# Mutating a nanobody against a DUF3006 protein

The target was a DUF3006 domain-containing protein from Atopobiaceae.

Target sequence: MTAIVDRIEDNNIAVLEINGGEKFLDVPLSELPEGTSQGDVLTHTASGWQRDAAATNKRSLEILSLFNKLFKRD

Starting nanobody: QVQLQESGGGLVQPGGSLRLSCAASGFTFSHYAMYWVRQAPEKGLEWVSTINGDGSETYYKDSVKGRFTVSRDNAKNTLYLQMNSLKPEDAAQYYCARESGGGAHGDGTVYRGQGTQVTVSS

Structure prediction before any mutation:
Amino acid sequence: MTAIVDRIEDNNIAVLEINGGEKFLDVPLSELPEGTSQGDVLTHTASGWQRDAAATNKRSLEILSLFNKLFKRD
Amino acid sequence: QVQLQESGGGLVQPGGSLRLSCAASGFTFSHYAMYWVRQAPEKGLEWVSTINGDGSETYYKDSVKGRFTVSRDNAKNTLYLQMNSLKPEDAAQYYCARESGGGAHGDGTVYRGQGTQVTVSS
């Protein structure tokens, strides 16, 4: 199961986006790998949530799509 | 209010170095990945680098690997980009950015600053 960290709330709850936004999970930051931050891609394994650096890197290019929305909204 | 302000741009010769800074405020800086994006009139927008919230993972566009280093100082709420061995192709307006969150598919945007200009004389 793959998730994206959408945000971390001030009470240290991470909001995880599942299946392209079909579902959201609230998970305490303490249950996630140390150093987890918004934008990380996580994979749930038998030993818990793990960061997926390759998927996170690949997701970095999506920032351009968001930037383009700012320039093209007019 | 989320605010980002880039600085440190300027004019350098090819092979020169610059260090860009991005001052952040209005959010818990260490909770968010940060991005460097650049724009040149003839090339459009290009992703340059990403750094995760605690700085433990960094990612780079292939053409800047080994020349650019992204870093952050979470105690100072500041993002950095060290640019070495600068080439004419690196000339651009450089922006730091953070995703706005709240549904990364379709509804989100970015927060960015006004940018800082890097010019490389050829």

Every structure and outcome here is a computed prediction, and none was measured in a laboratory.

## Mutant 1

Ala97Met, His105Asn and Val110Trp changed the nanobody's CDR3. Ala97 had grazed target Phe67, His105 had hydrogen-bonded to target Glu17, and Val110 had rested against target Ile63, Leu66, Phe67 and Leu70.

The combination was predicted to be neutral and was not kept. Met97 packed against target Phe67 and Phe71, but Trp110 retained only Ile63 and Phe67, and binder Thr50 lost its hydrogen bond to target Ser60. Gains and losses may have cancelled.

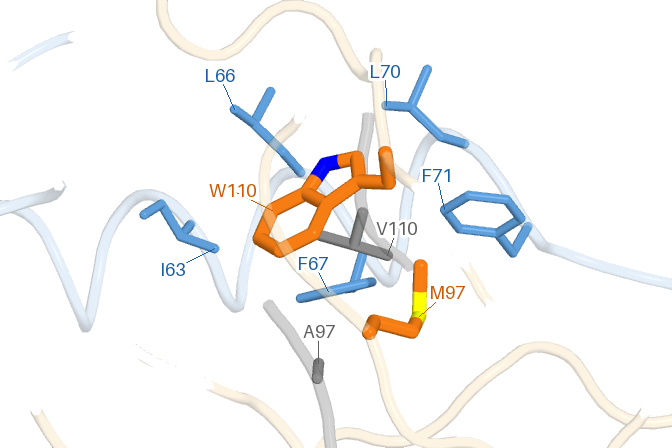
Val110Trp and Ala97Met near target Ile63, Phe67 and Phe71, with old side chains gray, new ones orange and target residues blue. The close-ups each come from a single predicted structure, whose polar contacts are dashed; the text follows the consensus of the predictions, so the two can differ.

## Mutant 2

Ser30Gly and Tyr35Asp in CDR1 accompanied Gly106Asp in CDR3. Ser30 had brushed target Ser37, Tyr35 had packed against target Ser60 and Ile63, and Gly106 had lacked a steady partner.

Predicted binding was far weaker, and the nanobody could not be placed reliably. Putting a charge where an aromatic ring had covered hydrophobic surface was a plausible cause.

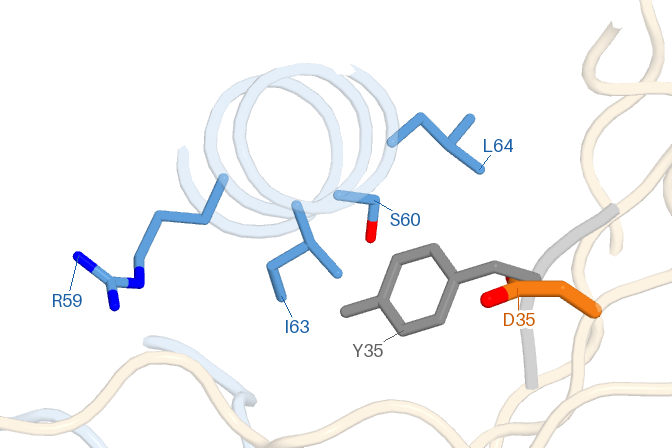
Tyr35Asp beside target Ser60 and Ile63.

## Mutant 3

This mutant combined His31Ser and Tyr35Ile in CDR1 with Tyr59Gln in CDR2. His31 had touched target Ile8 and shared a backbone hydrogen bond with target Gln38. Tyr35 had covered target Ser60 and Ile63, and Tyr59 target Thr56 and Asn57.

The mutations were predicted to be strongly deleterious. No dependable binding arrangement emerged, perhaps because smaller side chains could not replace the three rings.

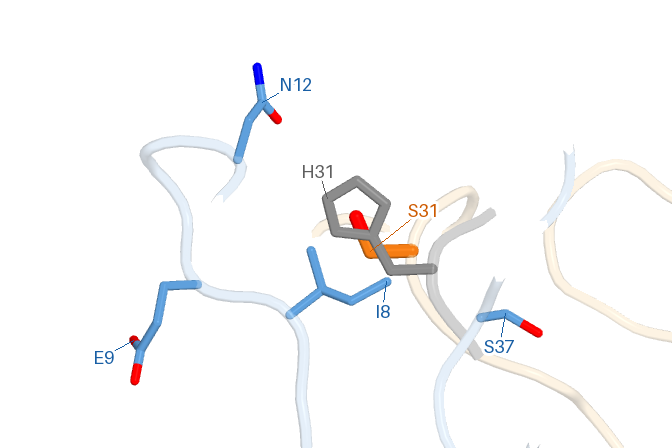
His31Ser near target Ile8 and Asn12.

## Mutant 4

Ala33Gln, Asp54Gly and His105Tyr altered one position in each CDR. Ala33 had bonded backbone to backbone with target Gln38, Asp54 had leaned on target Gly35, and His105 had bonded to target Glu17.

The set was predicted to be harmless, and the baseline stayed. Gln33 kept the backbone bond and reached target Gly39, while binder Glu57 gained a salt bridge to target Arg51. Gly54 only skimmed target Gly35, and Tyr105 had no steady contact, suggesting that the Glu17 bond was dispensable.

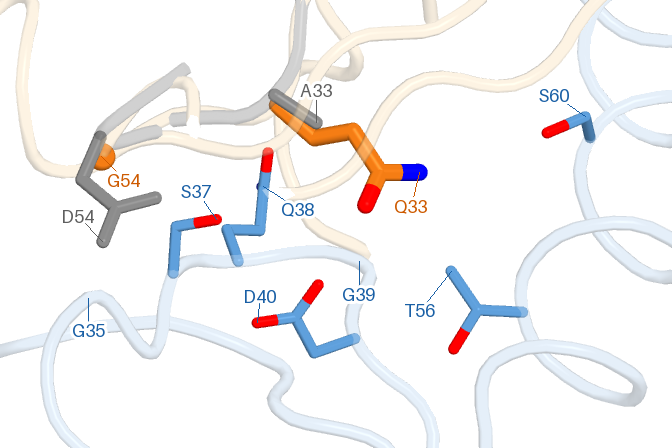
Ala33Gln and Asp54Gly along target Gly35, Gln38 and Gly39.

## Mutant 5

Ala33Val and Gly53Thr enlarged small CDR1 and CDR2 residues whose backbones had hydrogen-bonded to target Gln38 and Ser37, respectively.

The pair was predicted to be very harmful, leaving the complex uncertain. Both new side chains branch close to the backbone and may have hindered its approach to the target loop.

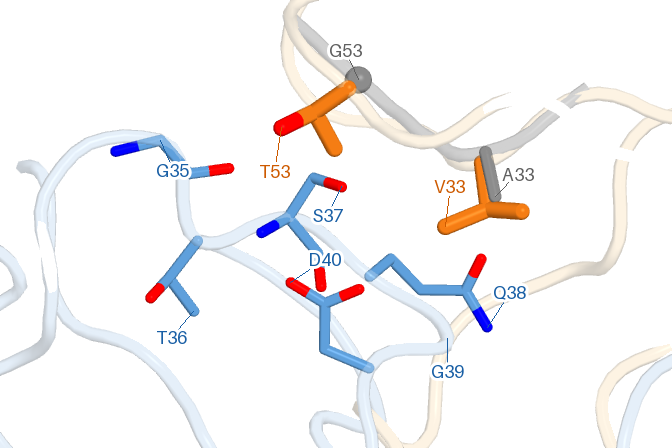
Ala33Val and Gly53Thr, overlaid on the baseline's pose, beside target Ser37 and Gln38.

## Mutant 6

Tyr32Ser, Glu57Ile and His105Leu spanned the three CDRs. Tyr32 had lain against target Gln38, Glu57 had grazed target Arg51 and Ala53, and His105 had bonded to target Glu17.

Much weaker binding was predicted, with no trustworthy pose. Losing the ring against Gln38 may have contributed.

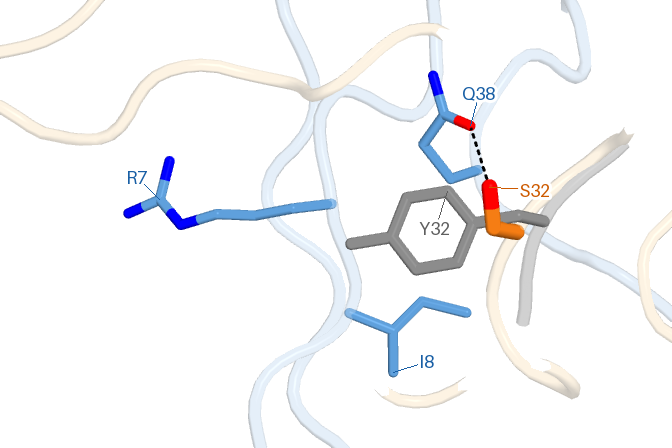
Tyr32Ser near target Arg7, Ile8 and Gln38.

## Mutant 7

Here Tyr32Ser came with Gly101Lys and Thr109Leu in CDR3. Tyr32 had contacted target Gln38, Gly101 had brushed target Asp6, and Thr109 had rested on target Leu70.

Predicted binding was weaker, and the new contacts were uncertain. A second setback involving Ser32 suggested that the tyrosine mattered, although it was never changed alone.

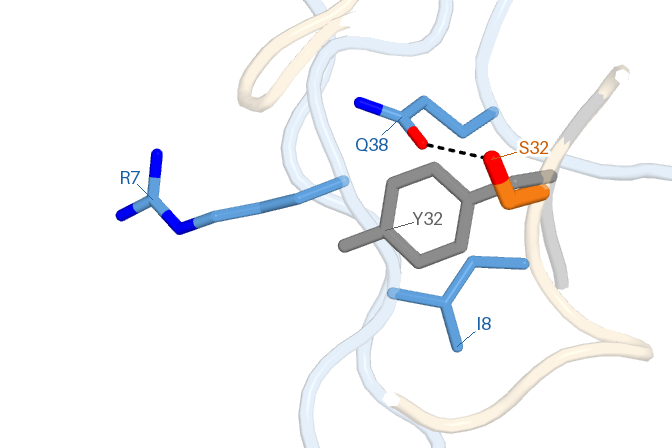
Tyr32Ser with target Arg7, Ile8 and Gln38.

## Mutant 8

Tyr32His, Gly53Asp and Tyr59Phe came next. Tyr32 had packed against target Gln38, the Gly53 backbone had bonded to target Ser37, and Tyr59 had covered target Thr56 and Asn57.

Together they were predicted to be highly deleterious, and no clear pose remained. As in mutant 5, a side chain at binder position 53 may have fitted poorly, but either tyrosine mutation could also have hurt.

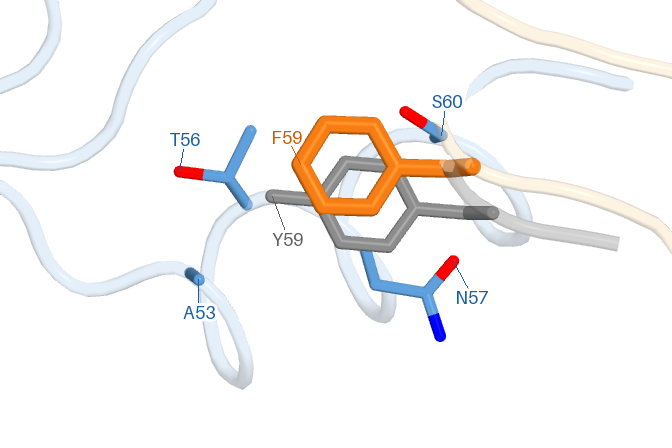
Tyr59Phe beside target Thr56 and Asn57.

## Mutant 9

His31Tyr and Ala33Asp in CDR1 joined Gly103Tyr in CDR3. His31 had touched target Ile8, both CDR1 backbones had bonded to target Gln38, and the Gly103 backbone had bonded to target Asp6.

Predicted binding was far stronger, and this mutant became the baseline. Both CDR1 positions kept their contacts, and Tyr31 added a hydrogen bond to target Asn12. Asp33 packed against target Gln38 and Gly39 and bonded to target Ser37 and the Asp40 backbone, despite that residue's like charge. Tyr103 made only glancing contacts, so the new CDR1 bonds probably mattered most.

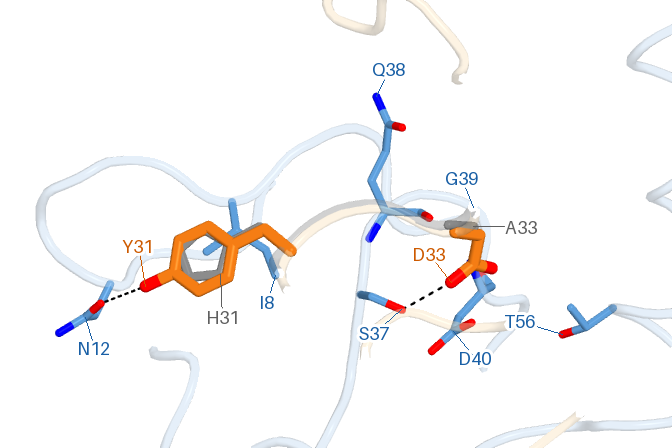
His31Tyr and Ala33Asp among target Ile8, Asn12, Ser37, Gln38 and Asp40.

## Mutant 10

Asn52Phe and Tyr59Ser both lay in CDR2. Asn52 had lightly touched target Gly35, Ser37, Asp40 and Arg51, while Tyr59 had covered target Ala53, Thr56 and Asn57.

These mutations were predicted to be severely harmful, and the nanobody's position became uncertain. Phenylalanine may have crowded a polar site, while serine offered little packing surface.

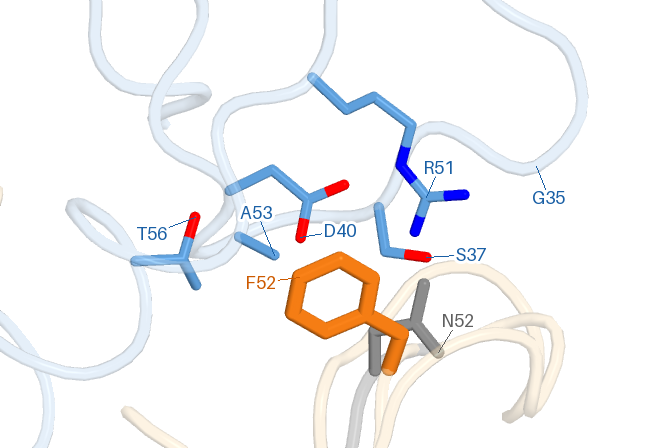
Asn52Phe near target Gly35, Ser37, Asp40 and Arg51.

## Mutant 11

Glu57Asp in CDR2 came with Ala104Glu and Thr109Ser in CDR3. The old contacts were faint: Glu57 with target Ala53, Ala104 with target Phe24, and Thr109 with target Leu66, Leu70 and Arg73.

The trio was predicted to be beneficial and was carried forward. Glu104 formed a salt bridge with target Arg7 and packed against Phe24. Its length and charge likely explained the gain, since Asp57 and Ser109 hardly reached the target.

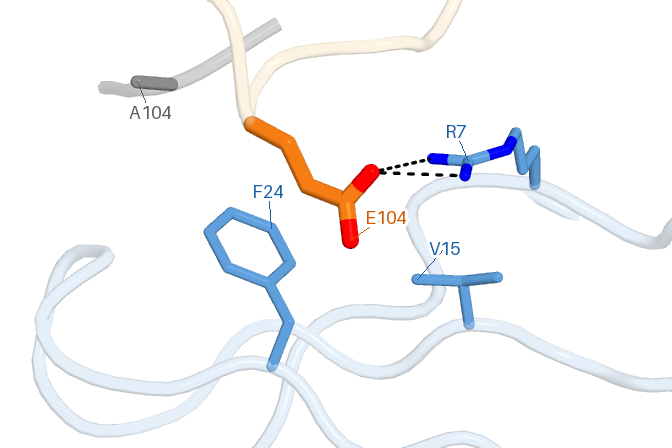
Ala104Glu beside target Arg7 and Phe24.

## Mutant 12

Asp33Ser and Glu104Gly shortened two acidic residues. Asp33 had engaged the target from Ser37 to Asp40, and Glu104 had contacted target Arg7 and Phe24.

Predicted binding became much weaker. Ser33 bonded to target Ser37 and Gln38 but missed Gly39 and Asp40, and Gly104 had no lasting contact. Losses at either site could have been responsible.

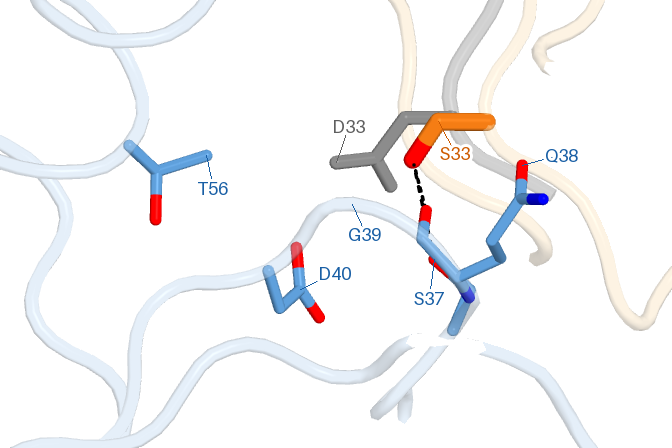
Asp33Ser along target Ser37 to Asp40.

## Mutant 13

Tyr31Phe, Asp57Lys and Gly102Ala were made together. Tyr31 had contacted target Ile8, Asn12 and Gln38, Asp57 had grazed target Arg51, and the Gly102 backbone in CDR3 had bonded to target Asp6.

The effect was predicted to be strongly deleterious. Phe31, lacking a hydroxyl, lost the Asn12 bond, and Lys57 brought positive charge near Arg51. Ala102 kept its bond and reached target Phe24, but binder Tyr103 lost a backbone bond to Asp6 and Glu104 left target Arg7 and Phe24, possibly because CDR3 shifted.

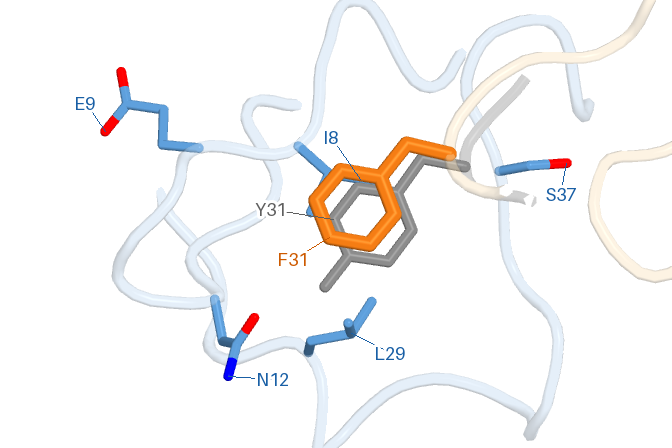
Tyr31Phe beside target Ile8 and Asn12.

## Mutant 14

Thr50Ser and Tyr59Leu in CDR2 accompanied Tyr103Gln. Thr50 had hydrogen-bonded to target Ser60, Tyr59 had covered target Ala53, Thr56 and Asn57, and the Tyr103 backbone had bonded to target Asp6.

Far weaker binding was predicted, without a reliable structure to explain it. Leucine may have been a poor substitute for a flat ring against the helix.

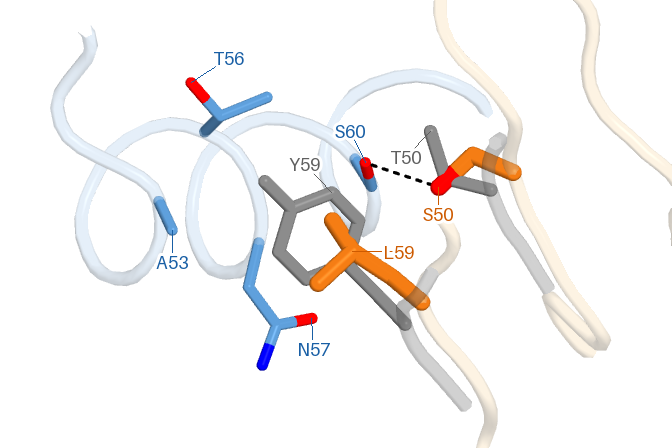
Tyr59Leu and Thr50Ser near target Thr56, Asn57 and Ser60.

## Mutant 15

Asp33Gly, Asp54Ala and Tyr59Gly introduced smaller residues. Asp33 had engaged target Ser37 to Asp40, Asp54 target Gly35, and Tyr59 target Ala53, Thr56 and Asn57.

This set was predicted to be very harmful and gave no convincing pose. The glycines probably removed useful contacts and loosened the backbone.

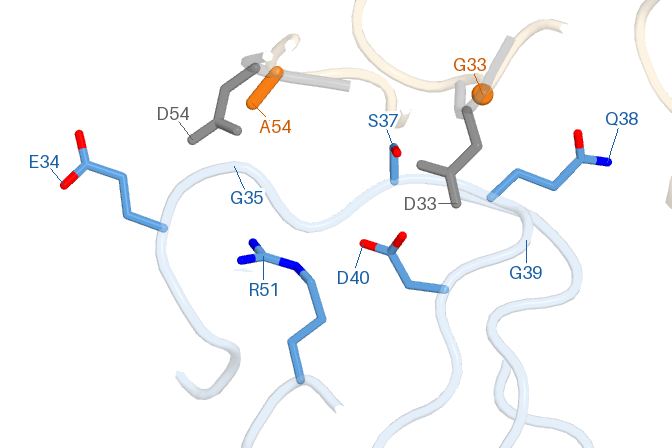
Asp33Gly and Asp54Ala near target Gly35, Ser37 and Asp40.

## Mutant 16

Tyr31His and Asp33Tyr were combined with Gly108Arg in CDR3. Tyr31 had contacted target Ile8, Asn12 and Gln38, Asp33 had engaged target Ser37 to Asp40, and Gly108 had skimmed target Leu66 and Lys69.

Predicted binding was far weaker. His31 lost the Asn12 bond, while Tyr33 bonded to target Asp40 and Arg51 but gave up the Gln38 backbone. Binder Trp47 and Thr50 both left target Ser60, suggesting that the bulky ring displaced the interface. A salt bridge from Arg108 to target Glu62 did not compensate.

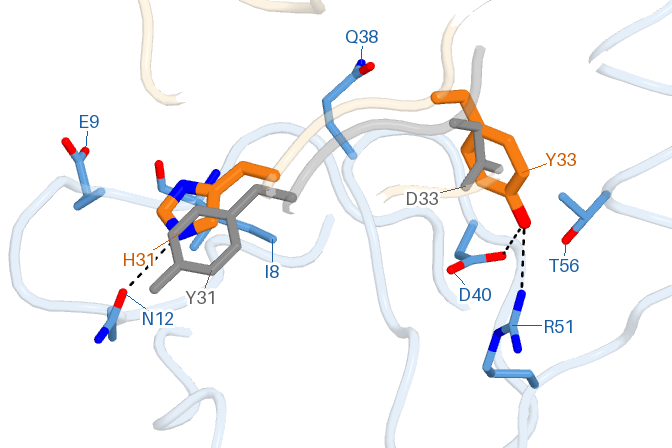
Asp33Tyr and Tyr31His among target Asn12, Gln38, Asp40 and Arg51.

## Mutant 17

Asp54Gly was paired with Gly108Arg. Asp54 had leaned on target Gly35, and Gly108 had skimmed target Leu66 and Lys69.

The pair was predicted to be helpful and entered the baseline. Gly54 bonded backbone to backbone with Gly35, perhaps through glycine's flexibility. Arg108 formed a salt bridge with target Glu62, despite nearby target Arg59, and packed against Leu66, which binder Glu99 released. Each mutation had appeared in a discarded mutant, where its companions may have masked a benefit.

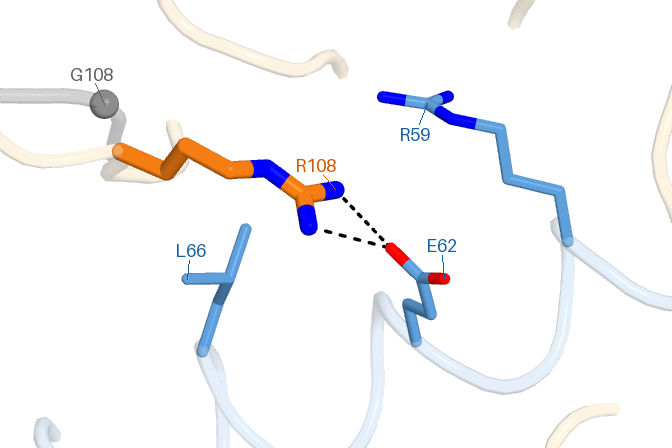
Gly108Arg beside target Arg59, Glu62 and Leu66.

## The resulting design

Mutant 17 was the best overall, with far stronger predicted binding than the start and a confidently modelled interface. It carried His31Tyr, Ala33Asp, Asp54Gly, Glu57Asp, Gly103Tyr, Ala104Glu, Gly108Arg and Thr109Ser.

Final sequence: QVQLQESGGGLVQPGGSLRLSCAASGFTFSYYDMYWVRQAPEKGLEWVSTINGGGSDTYYKDSVKGRFTVSRDNAKNTLYLQMNSLKPEDAAQYYCARESGGYEHGDRSVYRGQGTQVTVSS

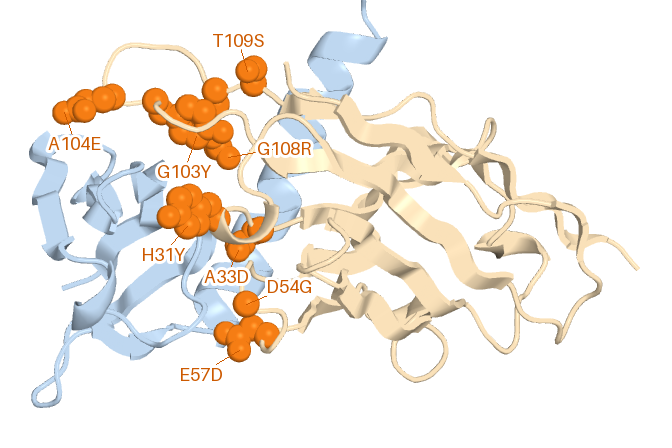
The final complex, with the target pale blue, the binder pale orange and side chains that differ from the start as orange spheres.

## What this target wants

Around target Gly35 to Asp40, the predictions favored close hydrogen bonding through a short, polar Asp33 and glycines at binder positions 53 and 54. Nearby, binder Tyr31 supplied a ring for target Ile8 and a hydroxyl for Asn12.

Along the target's helical surface, they favored aromatic and hydrophobic cover from binder Tyr35, Val37, Leu45, Trp47, Tyr59, Tyr95 and Val110. At the edges, the preferred design paired charges: binder Glu104 with target Arg7, binder Arg108 with target Glu62, and binder Asp57 with target Arg51.

The predictions disfavored mutants that replaced binder Tyr31, Tyr32, Tyr35 or Tyr59, enlarged Asn52 or Gly53, or gave up Asp33. Because mutations always came in groups, these preferences for individual positions remain inferences.